User: The target is a response regulator receiver domain-containing protein from Chryseobacterium, and the binder is a nanobody.

Target: MKKEYLNVILADDNEGNLILFKNILQEFKVQVKVKTFCNGKDLMTYLNENIVVPEVVFLNYYLPLKNSMECLSEIKSDQKFDPMTIIVFNEDLSYEQEEEAFVTGANVIMKTPDNYRDMKKSITDIISITWQYHTSGLNKNNFIMKV

Starting nanobody: QVQLQESGGGLVAAGGSLRLSCAASGNTFKLQIMGWYRQAPGKERELVASILYGGRAEYADSVKGRFTISRDNAKNTVYLAMASLKPEDTAVYYCAAYDGSTAFRGVYLESLYDYWGQGTQVTVSS

Where do they meet?

Expert: The site combines helices, a short strand and nearby loops. Numbering each chain sequentially, the nanobody's CDR3 pairs backbones with target Asn107 and Ile109 and buries its Phe104 among target Val108, Ile126 and Ile129. CDR2 meets target Glu99 and Phe102. Every structure and binding effect here is computed, not measured.

User: Each round mutates the best design so far. Does Gly106Pro in CDR3 make the nanobody a weaker binder?

Expert: Yes, much weaker, by prediction. Binder Gly106 only grazes target Phe143, and the proline variant cannot be placed reliably. Proline restricts the backbone and lacks an amide hydrogen, which may disrupt this loop. The starting design stays.

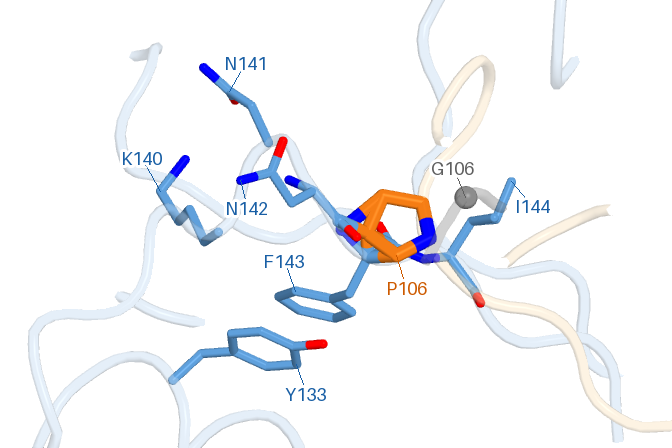
Gly106Pro near target Phe143 and Ile144, with the old side chain gray, the new one orange and target residues blue. Only one of the repeated predictions is pictured each time, with dashes for its possible hydrogen bonds; the text goes by what most predictions agree on, which may be fewer bonds.

User: Does the Leu109Phe variant lose affinity?

Expert: No, it gains predicted affinity. Leucine at this CDR3 position rests against target Gln132, Tyr133 and Leu138. Phenylalanine keeps those and adds Ile129 and Phe143, so its broad ring probably covers this largely hydrophobic patch better. The mutation carries forward.

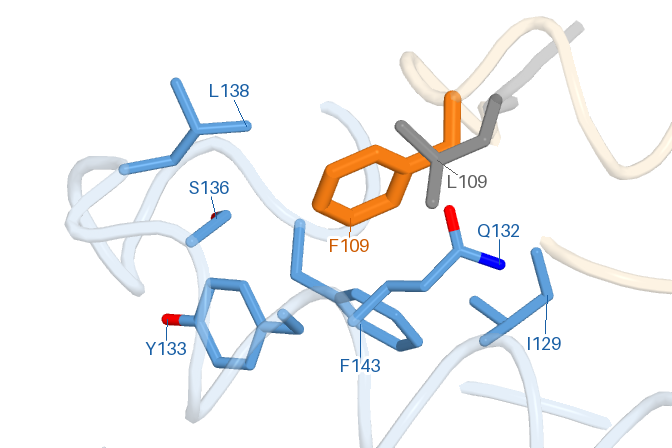
Leu109Phe with target Ile129, Gln132, Tyr133, Leu138 and Phe143.

User: Could Gly106Phe give a tighter hold?

Expert: No, the modelled hold is far looser. Binder Gly106 now makes a backbone hydrogen bond with target Met145, while the variant has no trustworthy pose to explain its result. The mutation is dropped.

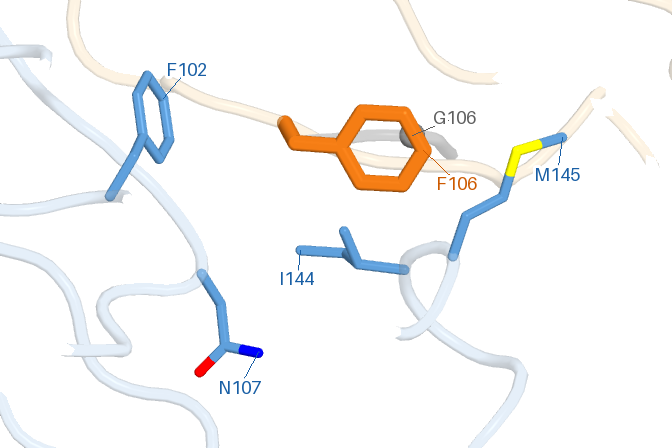
Gly106Phe laid onto the earlier design's pose, near target Ile144 and Met145.

User: Is Ala103Ser with Phe109Leu, both in CDR3, an improvement?

Expert: No, a predicted regression. Serine keeps alanine's contact with target Phe102 and backbone bond to target Ile109, adding a hydrogen bond to target Glu98. Leucine gives up the ring's contacts with target Tyr133 and Leu138, and binder Arg105 and Tyr108 lose contacts too. Undoing the earlier gain plausibly contributes, though serine's share is unknown. Neither is kept.

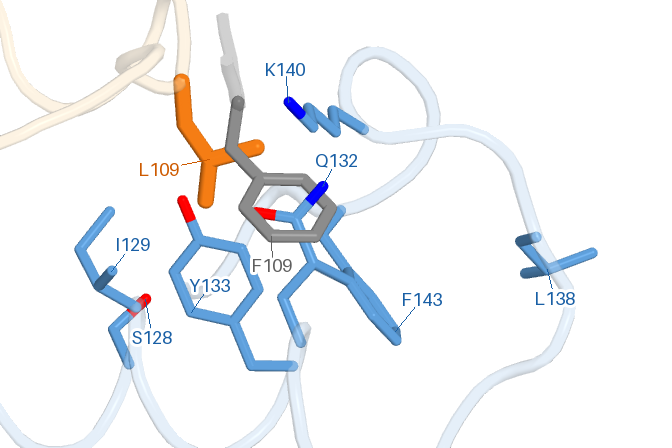
Phe109Leu with target Ile129, Gln132, Tyr133, Leu138 and Phe143.

User: Before I order Val107Lys, does it hurt binding?

Expert: Yes, predicted binding suffers. This CDR3 valine brushes target Phe143 and Ile144, whereas lysine finds no stable partner. Binder Arg105, Tyr108 and Phe109 also lose contacts along that target loop, suggesting that a flexible, charged side chain unsettles the neighborhood. Valine stays.

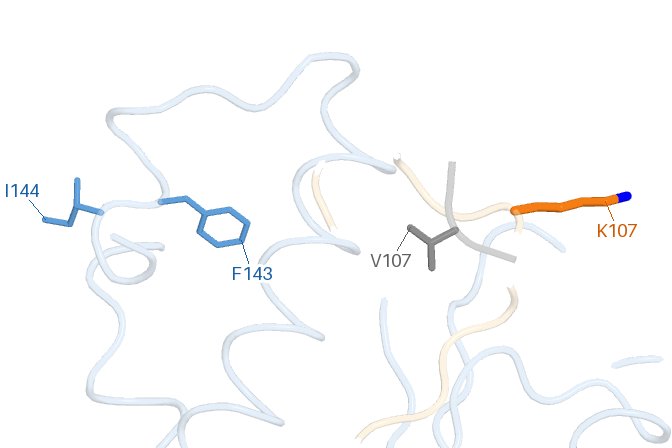
Val107Lys beside target Phe143 and Ile144.

User: Is Asp99Gly with Thr102Val, both in CDR3, bad news for binding?

Expert: No, the prediction is good news. Binder Asp99 only skims target Lys121, and glycine makes no lasting contact. Valine trades threonine's hydrogen bond to target Ser122 for simple packing and stays against target Ile126, whose nonpolar side chain may prefer a methyl to a hydroxyl. Binder Ala103 shifts its packing from target Phe102 to target Ile109, and binder Val107 reaches target Ile129. Both mutations carry forward, with the credit undivided.

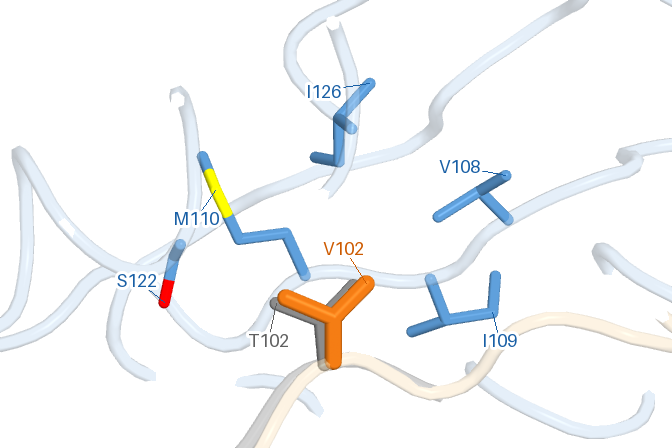
Thr102Val with target Ser122 and Ile126.

User: Do Leu52Ser in CDR2 and Leu112Phe in CDR3 weaken binding?

Expert: Yes, predicted binding is far weaker. Binder Leu52 lies against target Phe102, and binder Leu112 against target Ile129. The variant has no dependable pose. Serine could strip hydrophobic cover, or phenylalanine could crowd the helix, but their effects cannot be separated. Both leucines stay.

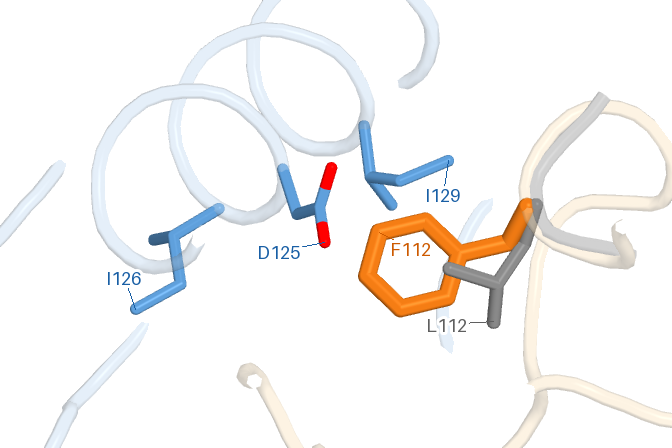
Leu112Phe laid onto the earlier design's pose, near target Asp125, Ile126 and Ile129.

User: Does Ala103Leu with Phe109Leu lose affinity?

Expert: Yes, a great deal of predicted affinity is lost. Binder Leu103 keeps alanine's hold on target Ile109 and also reaches target Glu98 and Phe102. Binder Leu109 leaves the ring's partners, including target Gln132 and Tyr133, for Ile129 and Met145. The pose shifts, and binder Gly106 loses its backbone bond to target Met145. Extra bulk at the paired strand, loss of the ring, or both may be responsible. Neither is kept.

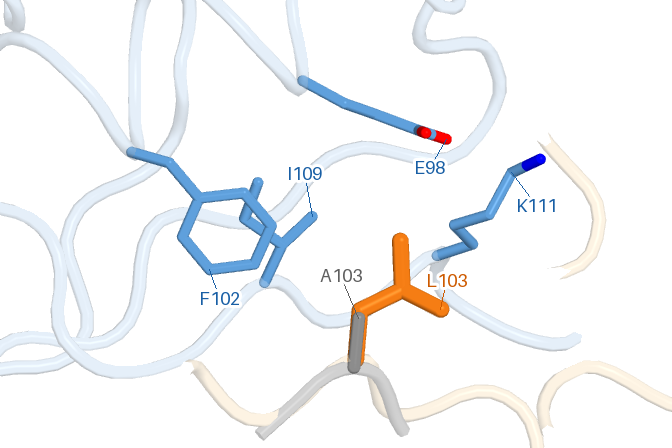
Ala103Leu with target Glu98, Phe102 and Ile109.

User: Could Tyr59Phe in CDR2 with Val102His tighten the hold?

Expert: No, a much looser hold is expected. Binder Tyr59 hardly reaches target Met145, while binder Val102 nestles against target Ser122 and Ile126. No convincing pose emerges for the variant. A larger, polar histidine may fit poorly there, though the lost tyrosine hydroxyl could also matter. Both mutations are dropped.

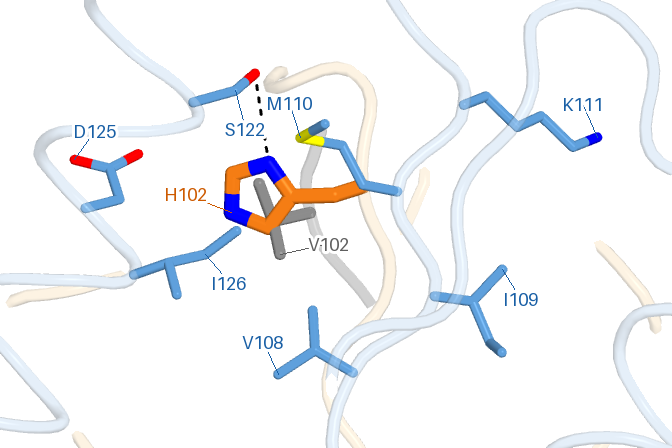
Val102His near target Ser122, Asp125 and Ile126.

User: Is Gly106Phe an improvement on the present design?

Expert: Yes, a predicted improvement, and it carries forward. Glycine's backbone bond to target Met145 gives way to ring packing against that methionine, while binder Leu47 loses its contact with it. Aromatic rings and methionine often pair well. The same mutation fared very badly before Asp99Gly and Thr102Val arrived, so its value seems to depend on the rest of the loop.

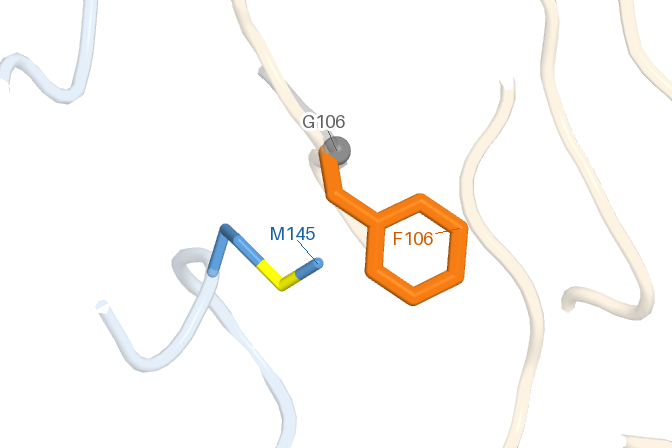
Gly106Phe with target Met145.

User: Before I order Ser101Pro with Ala103Leu, do they hurt binding?

Expert: Yes, predicted binding suffers badly. In CDR3, proline turns serine's faint touch on target Ser122 into packing. Leucine retains alanine's interactions with target Ile109 and adds target Glu98. The contacts alone don't explain the drop. Proline may strain the loop, although both variants carrying Leu103 fare very poorly. Neither mutation stays.

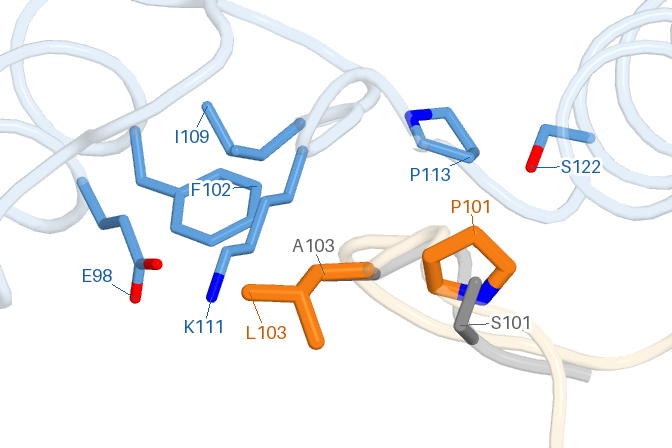
Ala103Leu and Ser101Pro with target Glu98, Ile109 and Ser122.

User: Is Phe106Arg with Tyr108Ile bad news?

Expert: Yes, bad news for computed binding. Binder Tyr108, in CDR3, has no consistent target contact, and both new residues hydrogen-bond through their backbones to target Tyr133. However, the ring's packing against target Met145 disappears, and the new bonds may not make up for it. The pair is dropped.

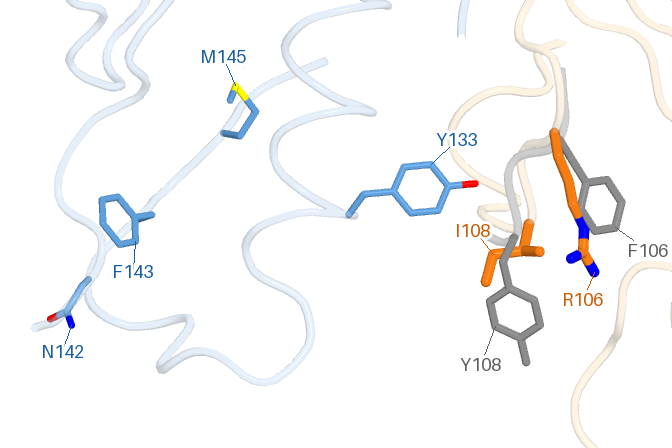
Phe106Arg and Tyr108Ile with target Tyr133 and Met145.

User: Do Arg105Phe and Phe109Trp, both in CDR3, make a weaker binder?

Expert: Yes, far weaker in the prediction. Binder Arg105 hydrogen-bonds to the backbone of target Phe102 and lies against that residue, Met145 and Val147. Phenylalanine keeps the Phe102 packing and the backbone pairing with target Asn107, but loses the side-chain bond, Met145 and Val147. Tryptophan keeps target Gln132 while trading Tyr133 for Ile129 and Phe143, and binder Ser111 loses its bond to Gln132. Either mutation could be costly, and neither stays.

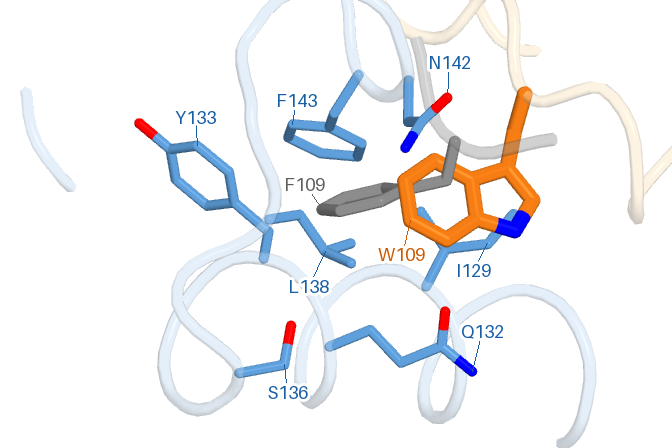
Phe109Trp with target Ile129, Gln132, Tyr133 and Phe143.

User: Does Tyr98Ala with Phe109Met lose affinity?

Expert: Yes, predicted affinity falls sharply. Binder Tyr98, in CDR3, both touches and hydrogen-bonds to target Asp125, and alanine does neither. Methionine leaves target Gln132 and Tyr133 for Ile129. Binder Ser101 gains bonds to target Lys111, but binder Ala103, Phe104 and Val107 lose packing. Removing both rings seems to loosen the loop's seating, so both are retained.

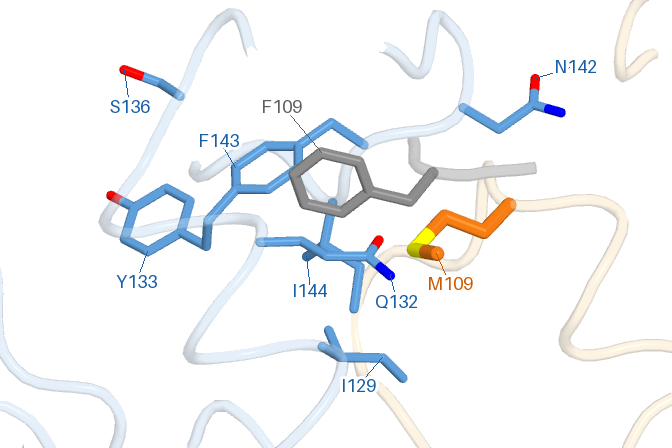
Phe109Met with target Ile129, Gln132 and Tyr133.

User: Could Arg105Tyr give a tighter hold?

Expert: No, a looser modelled hold. Like phenylalanine, tyrosine sits against target Phe102 and Asn107 and preserves the backbone pairing. It too loses the bond to target Phe102's backbone and the contacts with target Met145 and Val147, although binder Ala103 regains target Phe102. This lone mutation suggests that arginine's reach and hydrogen-bonding tip matter, and arginine stays.

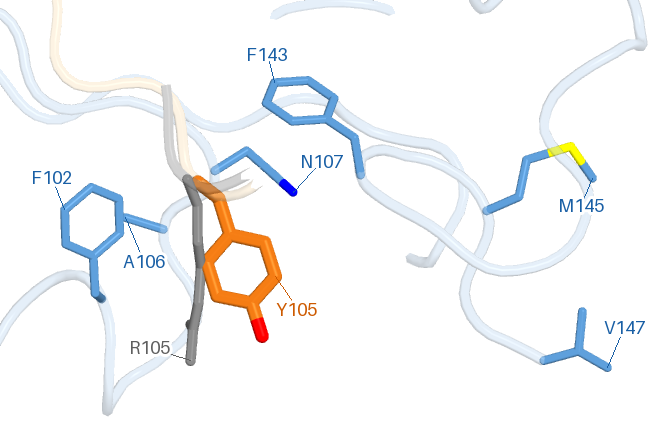
Arg105Tyr with target Phe102, Asn107, Met145 and Val147.

User: Is Gly54Lys in CDR2 with Tyr108Leu an improvement?

Expert: No, predicted binding is about the same. Where glycine grazes target Tyr95, lysine lies against it and forms a salt bridge with target Glu98. Leucine brushes target Asn142 and Phe143, where tyrosine had no firm partner, and binder Phe109 adds target Ser136 and Leu138. An exposed salt bridge may gain little in competition with water, or the mutations may offset each other. Neither is adopted.

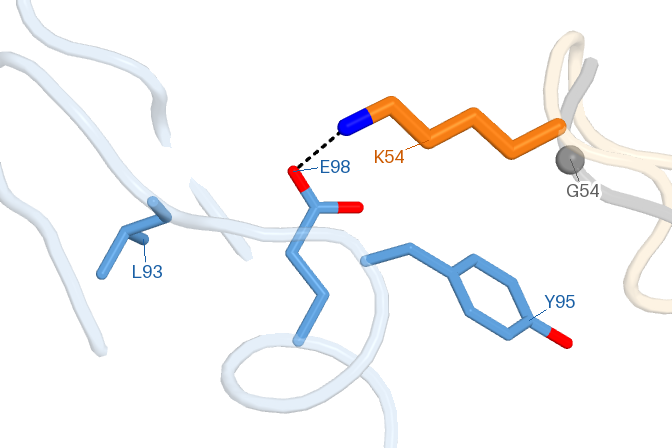
Gly54Lys with target Tyr95 and Glu98.

User: Which design is best overall?

Expert: The one carrying Asp99Gly, Thr102Val, Gly106Phe and Leu109Phe. It is predicted to bind far better than the start, with a confidently modelled interface.

Final nanobody: QVQLQESGGGLVAAGGSLRLSCAASGNTFKLQIMGWYRQAPGKERELVASILYGGRAEYADSVKGRFTISRDNAKNTVYLAMASLKPEDTAVYYCAAYGGSVAFRFVYFESLYDYWGQGTQVTVSS

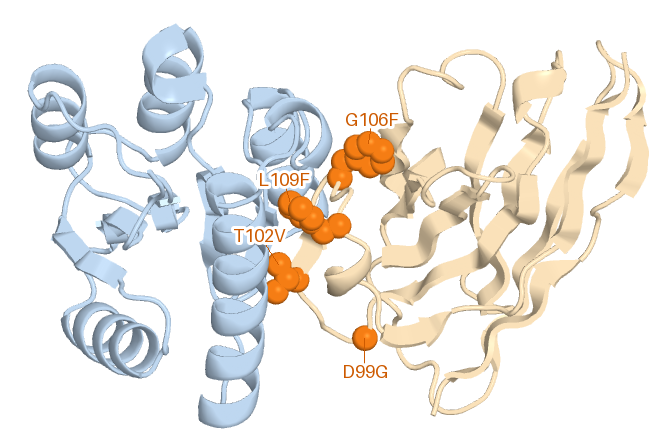
The whole final complex, with the target pale blue, the binder pale orange and side chains that differ from the start as orange spheres.

User: What does this target want from a binder?

Expert: The predictions favor a largely hydrophobic CDR3 anchored by backbone pairing. Binder Ala103 and Arg105 pair with target Ile109 and Asn107, with a small side chain apparently preferred at the first and arginine preferred over aromatics at the second. Binder Phe104, never varied, lies against target Val108, Ile126 and Ile129, flanked by binder Val107 and Leu112. Compact, nonpolar Val102, introduced alongside Gly99, meets target Ser122 and Ile126.

Phenylalanine is favored at binder position 109, against target Gln132 and Tyr133, and at 106, against target Met145, though the latter helps only once Gly99 and Val102 are present. The best design also retains binder Tyr98's hydrogen bond to target Asp125, binder Arg56's salt bridge to target Glu99, and binder Leu52 against target Phe102.

The predictions argue against proline at binder position 106, lysine at 107 and tyrosine at 105. Less certainly, since they appear only in pairs, they disfavor histidine at 102, leucine at 103, and methionine or tryptophan at 109. Added contacts are no guarantee of better predicted binding, especially when existing anchors are lost.